Binder design against 6-pyruvoyl tetrahydrobiopterin synthase

The target is 6-pyruvoyl tetrahydrobiopterin synthase from Caldiarchaeum subterraneum: MTDTTTKHIRGFGNLISDIKEVRVKKLQIGGPSINFDYAHFLPNSPKCGVLHGHSSMVMVTVVGEVVDDMVVEFGELKKTVKKIVDEMDHKLIVCLKYVEKVDENTVCVSFDGIGGHYELFLPVSSVYVIERDSTVENISEHIANRLKAVMPKNIRKIHVRMTEGFGKSATSST

The starting minibinder is: RSVADMSPEEKRQLDRQIDRELEEAAARGDPDAVDVSVDGPDDDADREAARRAAMSGQQLLRDFLNQ

Folding the sequences together gives this model.
Amino acid sequence: MTDTTTKHIRGFGNLISDIKEVRVKKLQIGGPSINFDYAHFLPNSPKCGVLHGHSSMVMVTVVGEVVDDMVVEFGELKKTVKKIVDEMDHKLIVCLKYVEKVDENTVCVSFDGIGGHYELFLPVSSVYVIERDSTVENISEHIANRLKAVMPKNIRKIHVRMTEGFGKSATSST
Amino acid sequence: RSVADMSPEEKRQLDRQIDRELEEAAARGDPDAVDVSVDGPDDDADREAARRAAMSGQQLLRDFLNQ
Repeated sequence: MTDTTTKHIRGFGNLISDIKEVRVKKLQIGGPSINFDYAHFLPNSPKCGVLHGHSSMVMVTVVGEVVDDMVVEFGELKKTVKKIVDEMDHKLIVCLKYVEKVDENTVCVSFDGIGGHYELFLPVSSVYVIERDSTVENISEHIANRLKAVMPKNIRKIHVRMTEGFGKSATSST
Repeated sequence: RSVADMSPEEKRQLDRQIDRELEEAAARGDPDAVDVSVDGPDDDADREAARRAAMSGQQLLRDFLNQ
């Protein structure tokens, strides 16, 4: 280590001023304009061990350095998030472990859930797979990882929030 | 000034500031929210895990079916 740090101590205010002048800002997008519907099941859940669905809204917060007076171009971020979310829209989101090939265009999704054994023969186009159970937490993480792969380098953090639109309590009250 | 020009200590201070701001934003938000750092994978195993984690579920399924 050279003695450059000693000179920076004397100019400590300059280094702190430079750090304070590195502007970090956040941009938040989503809500009603970024939404999708999906089906899933969680076999080990006392309530979610059946095939059922949710309507969800997605909110994304990115945090990064300001470059040319912006963190990221708003329209491009929204377009990217919407593209990712639209791929899951109207799909059965399922862990790959429950999926078996039937033929080139058909899969069988099977699990043991509430009431017994389930087998679904589905077109490939109706299924979206992830490598973990399709909890809200794991789907949110999947979206965040998809975004991380395409974000510009000035982005430091990505935060994804995903809602579940209609709860089971609303269903049970009727 | 760029984050690439910062010392390791300056980067750690910036990371703590970013984490604090995200925590404050999340305090009113969804407890199910996920925070994923973009400061990237570091070795070959991490890079491969990141590649799979970023794969579209449509592509992952197609790869599975072609085995």

Every structure and effect described here is computed, not measured.

In the first step, the binder bearing V38L is predicted to stick about as well as the template, meaning the best design so far. Val38, on the binder's strand, lies against the target's Lys148 and Ile158. The longer leucine also reaches target Ile155 and Arg156, and the pose shifts, but the wider contact brings no clear benefit. Valine stays.

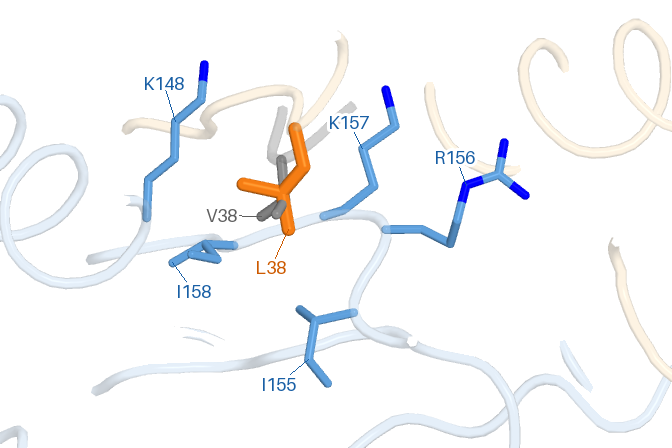
V38L near target Lys148, Ile155, Arg156 and Ile158, with the old side chain gray, the new one orange and target residues blue. Each close-up shows one of several predicted models, with close polar atoms joined by dashes; the text goes by what most predictions agree on, which may be fewer bonds.

Following Q58S, the target is expected to be bound about as well as by the template. Gln58, in the binder's third helix, rests on target Tyr128, which the shorter serine only grazes. That packing appears dispensable, though the template is unchanged.

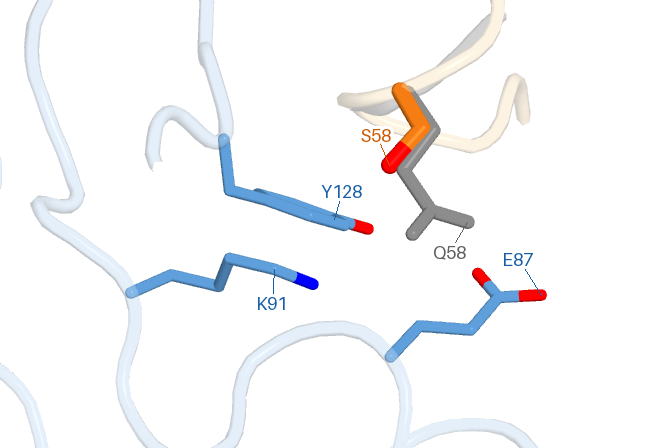
Q58S beside target Glu87, Lys91 and Tyr128.

For L61H, predicted binding is up sharply. Leu61, in the same helix, sits on the target's Val124, Val127 and Val129, whereas histidine merely brushes these and Tyr128. Elsewhere, binder Val3, Asp32 and Ser37 gain contacts with target Arg156, Lys168 and Lys157, respectively, while a few others disappear. Looser packing on a hydrophobic patch does not explain the gain. This variant becomes the template.

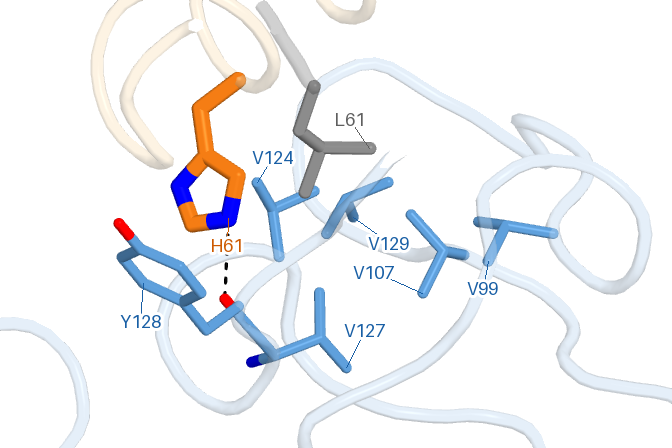
L61H among target Val124, Val127, Tyr128 and Val129.

The binder bearing D15E/I18D/L60K is predicted to stick far worse than the template. In its first helix, Asp15 forms a salt bridge with target Arg156, and Ile18 packs against target Val63, Arg156 and Lys157. Neither replacement holds a steady contact, although binder Lys60 gains a salt bridge to target Glu131. Putting a charge on a nonpolar contact is a plausible cost, but the mutations cannot be judged separately.

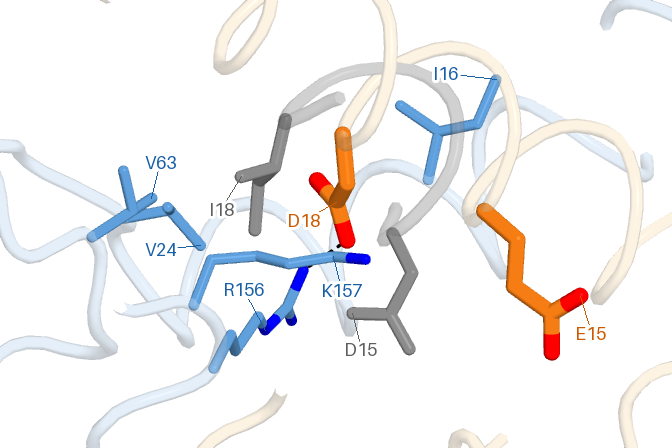
I18D and D15E near target Val63, Arg156 and Lys157.

Following E21K/V38Q/P41Y, the target is expected to be bound far less well, and no reliable pose emerges. In the template, binder Glu21 touches target Ile16, Val38 pairs its backbone with target Ile158, and the loop residue Pro41 meets target Lys148 and Met151. A charge reversal, a polar strand residue and a bulky ring arrive together, and any could be responsible.

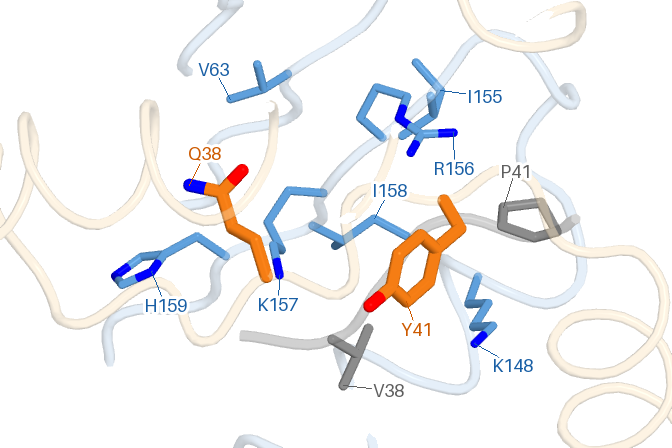
V38Q and P41Y laid onto the template's pose, near target Lys148, Ile155 and Ile158.

For M6Y, the predicted effect on binding is about flat. Methionine and tyrosine both lean on target Val22 from the binder's opening loop, suggesting that either large side chain can cover it. The template keeps methionine.

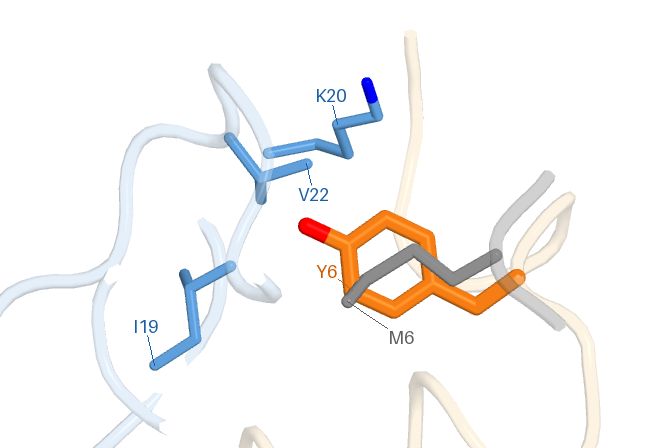
M6Y beside target Ile19, Lys20 and Val22.

The binder bearing A33I sticks far worse than the template in the prediction. Ala33, just before the binder's strand, touches target Arg161. So does isoleucine, and binder Asp32 even gains a backbone hydrogen bond to target Glu164. The contacts leave the drop unexplained, though a branched side chain may fit this loop poorly.

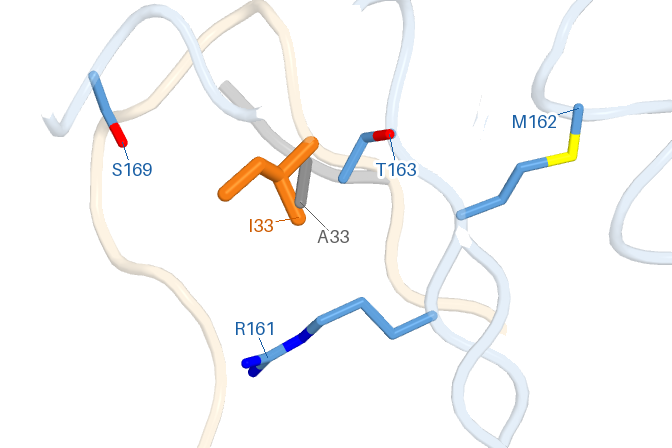
A33I near target Arg161, Met162 and Thr163.

Following L60Y, the target is expected to be bound about as well as before. The template's Leu60, in the third helix, has no steady partner. Tyrosine lays its ring against target Leu96 and Glu131 and hydrogen bonds to the latter. These additions bring no clear gain, and leucine remains.

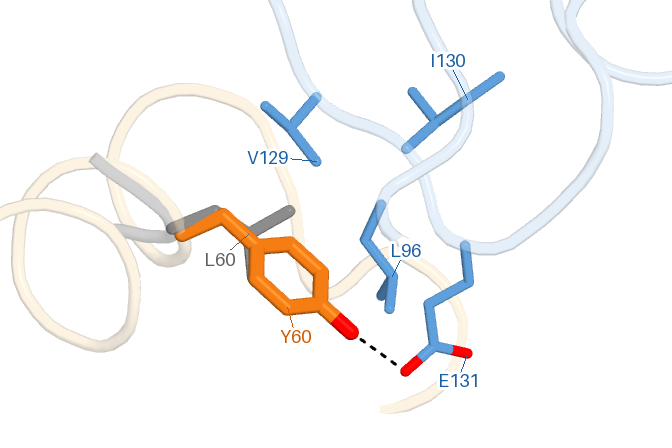
L60Y beside target Leu96, Val129 and Glu131.

For A26F/L65Y/Q67L, predicted binding is down. Phe26, in the binder's first helix, covers target Met59, His159 and Arg161, where alanine hardly made contact. Near the binder's end, Tyr65 rests on target Lys101 but loses leucine's backbone hydrogen bond to it and the packing on target Val124. Binder Leu67 finds no lasting partner. The losses at position 65 may outweigh the new aromatic contacts, though no mutation is isolated.

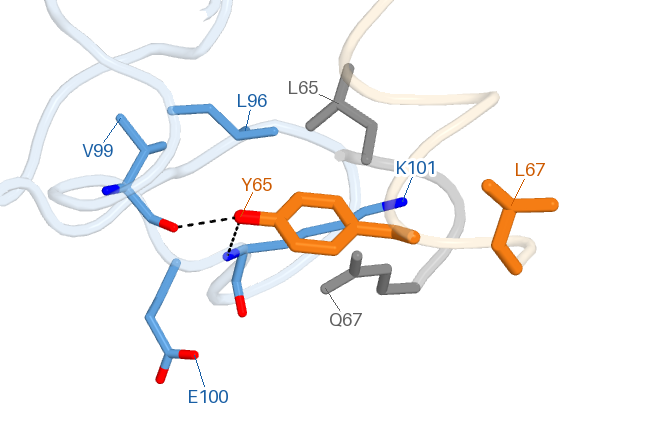
L65Y and Q67L near target Val99, Glu100 and Lys101, with the old binder laid onto the new pose.

The binder bearing K11R/A33V/G57T is predicted to stick far worse than the template. Its position 11 still only skims target Arg156, and Val33 still meets target Arg161. Thr57, in the third helix, adds packing and a hydrogen bond to the backbone of target Val129. The contacts offer little explanation. Valine branches near the backbone as isoleucine does, so A33I makes position 33 a suspect.

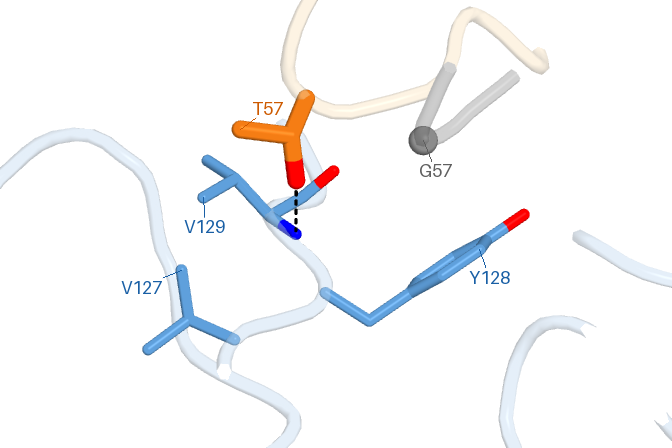
G57T beside target Val127, Tyr128 and Val129.

Following S37F/A50S/F64Y, the target is expected to be bound about as well as by the template, which is retained. On the binder's strand, Phe37 trades serine's hydrogen bond to target His159 for packing. Ser50, in the second helix, keeps alanine's contacts with target Lys148 and Ala149. Binder Tyr64 moves its packing from target Val99, Glu100 and Lys101 to Leu96, and hydrogen bonds to the Val99 backbone. These exchanges may be individually neutral or may cancel.

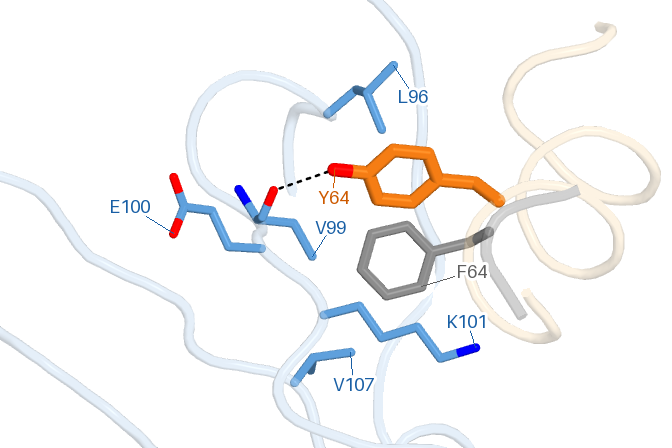
F64Y among target Leu96, Val99, Glu100 and Lys101.

For I18L/D30Q/D39F, predicted binding is down steeply, with no trustworthy pose to inspect. The mutations alter binder Ile18 on target Val63, binder Asp30 in the loop by target Arg161, and binder Asp39, which forms a salt bridge with target Lys157. Removing two acids beside a basic surface might matter, as might the new side-chain shapes.

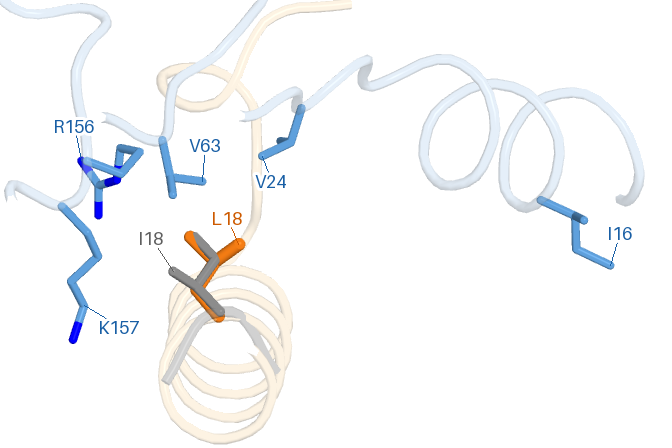
I18L near target Val63, Arg156 and Lys157.

The binder bearing L14Q is predicted to stick worse than the template. Leu14, in the first helix, covers target Val24. Glutamine instead hydrogen bonds to target Arg156 and the Val22 backbone. Binder Lys11 comes close to the like-charged Arg156, and binder Val3 loses its backbone bond to target Glu65. The new polar bonds apparently do not make up for a hydrophobic contact.

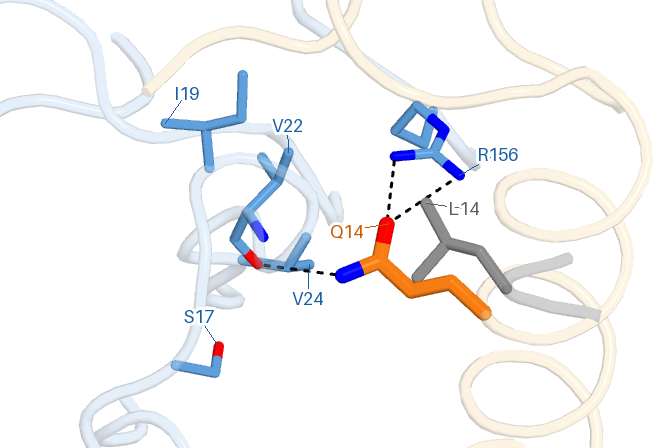
L14Q near target Val22, Val24 and Arg156.

Following E21L, the target is expected to be bound far less well. Binder Glu21 lies against target Ile16, whereas leucine settles on target Val24, Lys25 and Val63. Meanwhile, the binder's Arg1 and Met6 lose target Val22, and its Val3 loses the bond to target Glu65. The new hydrophobic contact may come at the price of dislodging the binder's opening loop.

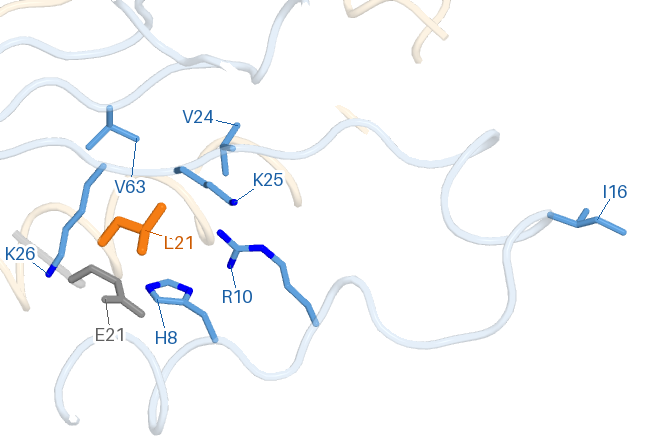
E21L near target Ile16, Val24, Lys25 and Val63.

For G29S/R47L/H61L, predicted binding is about flat. Binder Ser29 adds a hydrogen bond to target Arg161, and the restored Leu61 packs on target Val124, Val127 and Val129 again. In the binder's second helix, Leu47 gives up arginine's contacts with target Ala149 and Met151, and Asp46 loses its salt bridge to target Lys148. Gains and losses may balance, and the template stands.

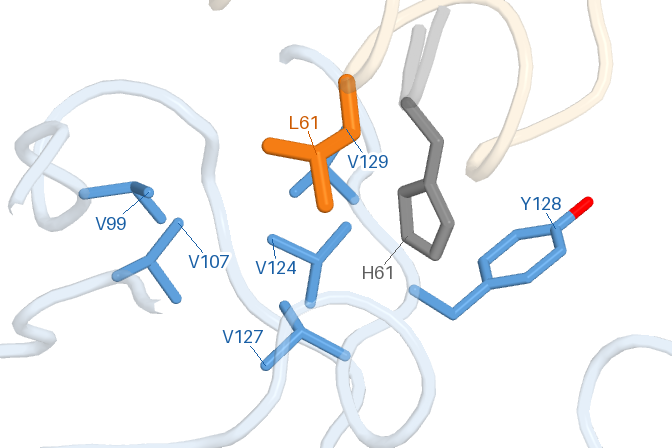
H61L among target Val124, Val127 and Val129.

The binder bearing A25E/D39P/H61L is predicted to stick better than the template and replaces it. Glu25, in the first helix, reaches target Lys26 with a salt bridge that alanine cannot make. Binder Pro39 keeps the backbone hydrogen bond to target Lys148 while giving up the salt bridge to Lys157, so an acid is not essential here. Binder Leu61 regains the three target valines, and Leu65 adds packing on target Lys101 and Val107. No one mutation can take the credit.

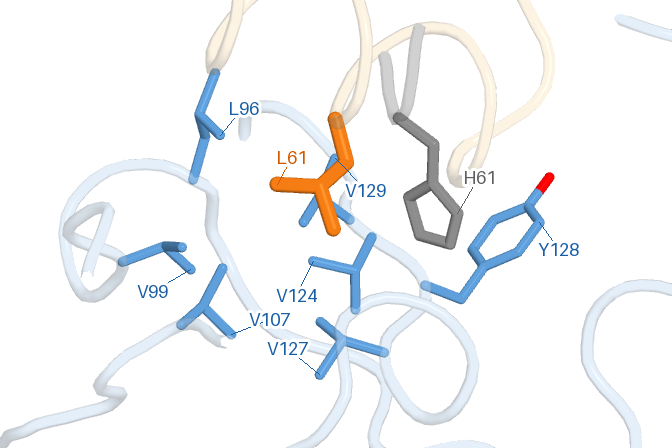
H61L near target Val107, Val124, Val127 and Val129.

Following V38Y, the target is expected to be bound far less well than by this new template. Binder Tyr38 keeps the backbone pairing with target Ile158 and the contact with Ala144, but its packing moves from Ile158 to Glu141. Binder Leu14, Leu22 and Ala33 also lose contacts. Since leucine was tolerated earlier, the site probably suits a moderate aliphatic side chain better than a large polar ring.

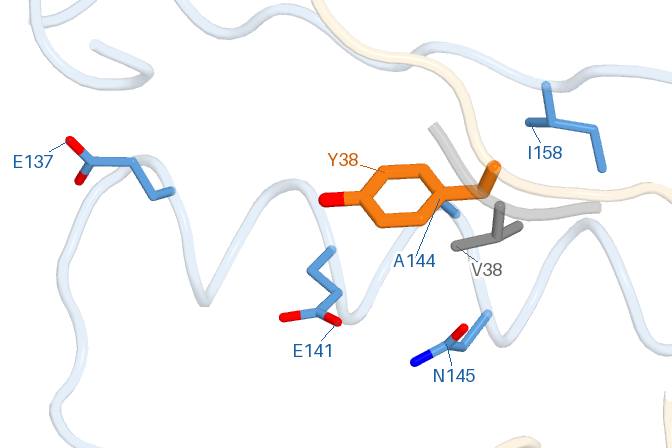
V38Y near target Glu141, Ala144 and Ile158.

The best design overall comes from the A25E/D39P/H61L step. With leucine restored at position 61, it differs from the start only by A25E/D39P, yet is predicted to bind far better: RSVADMSPEEKRQLDRQIDRELEEEAARGDPDAVDVSVPGPDDDADREAARRAAMSGQQLLRDFLNQ

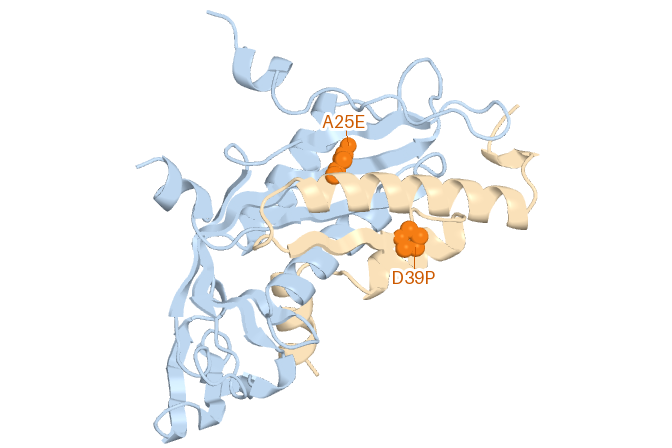
The final complex, with the target pale blue, the binder pale orange and side chains that differ from the start as orange spheres.

The predictions favor a binder strand whose Val34, Val36 and Val38 pair through their backbones with target Met162, Val160 and Ile158. Position 38 suits valine or leucine, and position 33, just before the strand, is best left as alanine. In the binder's first helix, the favored design has hydrophobic Leu14, Ile18 and Leu22 over the target's Val24 and Val63. Around them, binder Asp15, Asp19 and Glu25 meet target Arg156, Lys157 and Lys26, with Glu25 supported only in combination with Pro39. The binder's third helix places Leu61, Phe64 and Leu65 on the hydrophobic patch around target Val99 and Val124, although histidine also does well at 61.

The predictions argue against glutamine at binder position 14, leucine at 21, isoleucine at 33 and tyrosine at 38. Extra contacts at one position count for little unless the rest of the modelled interface holds.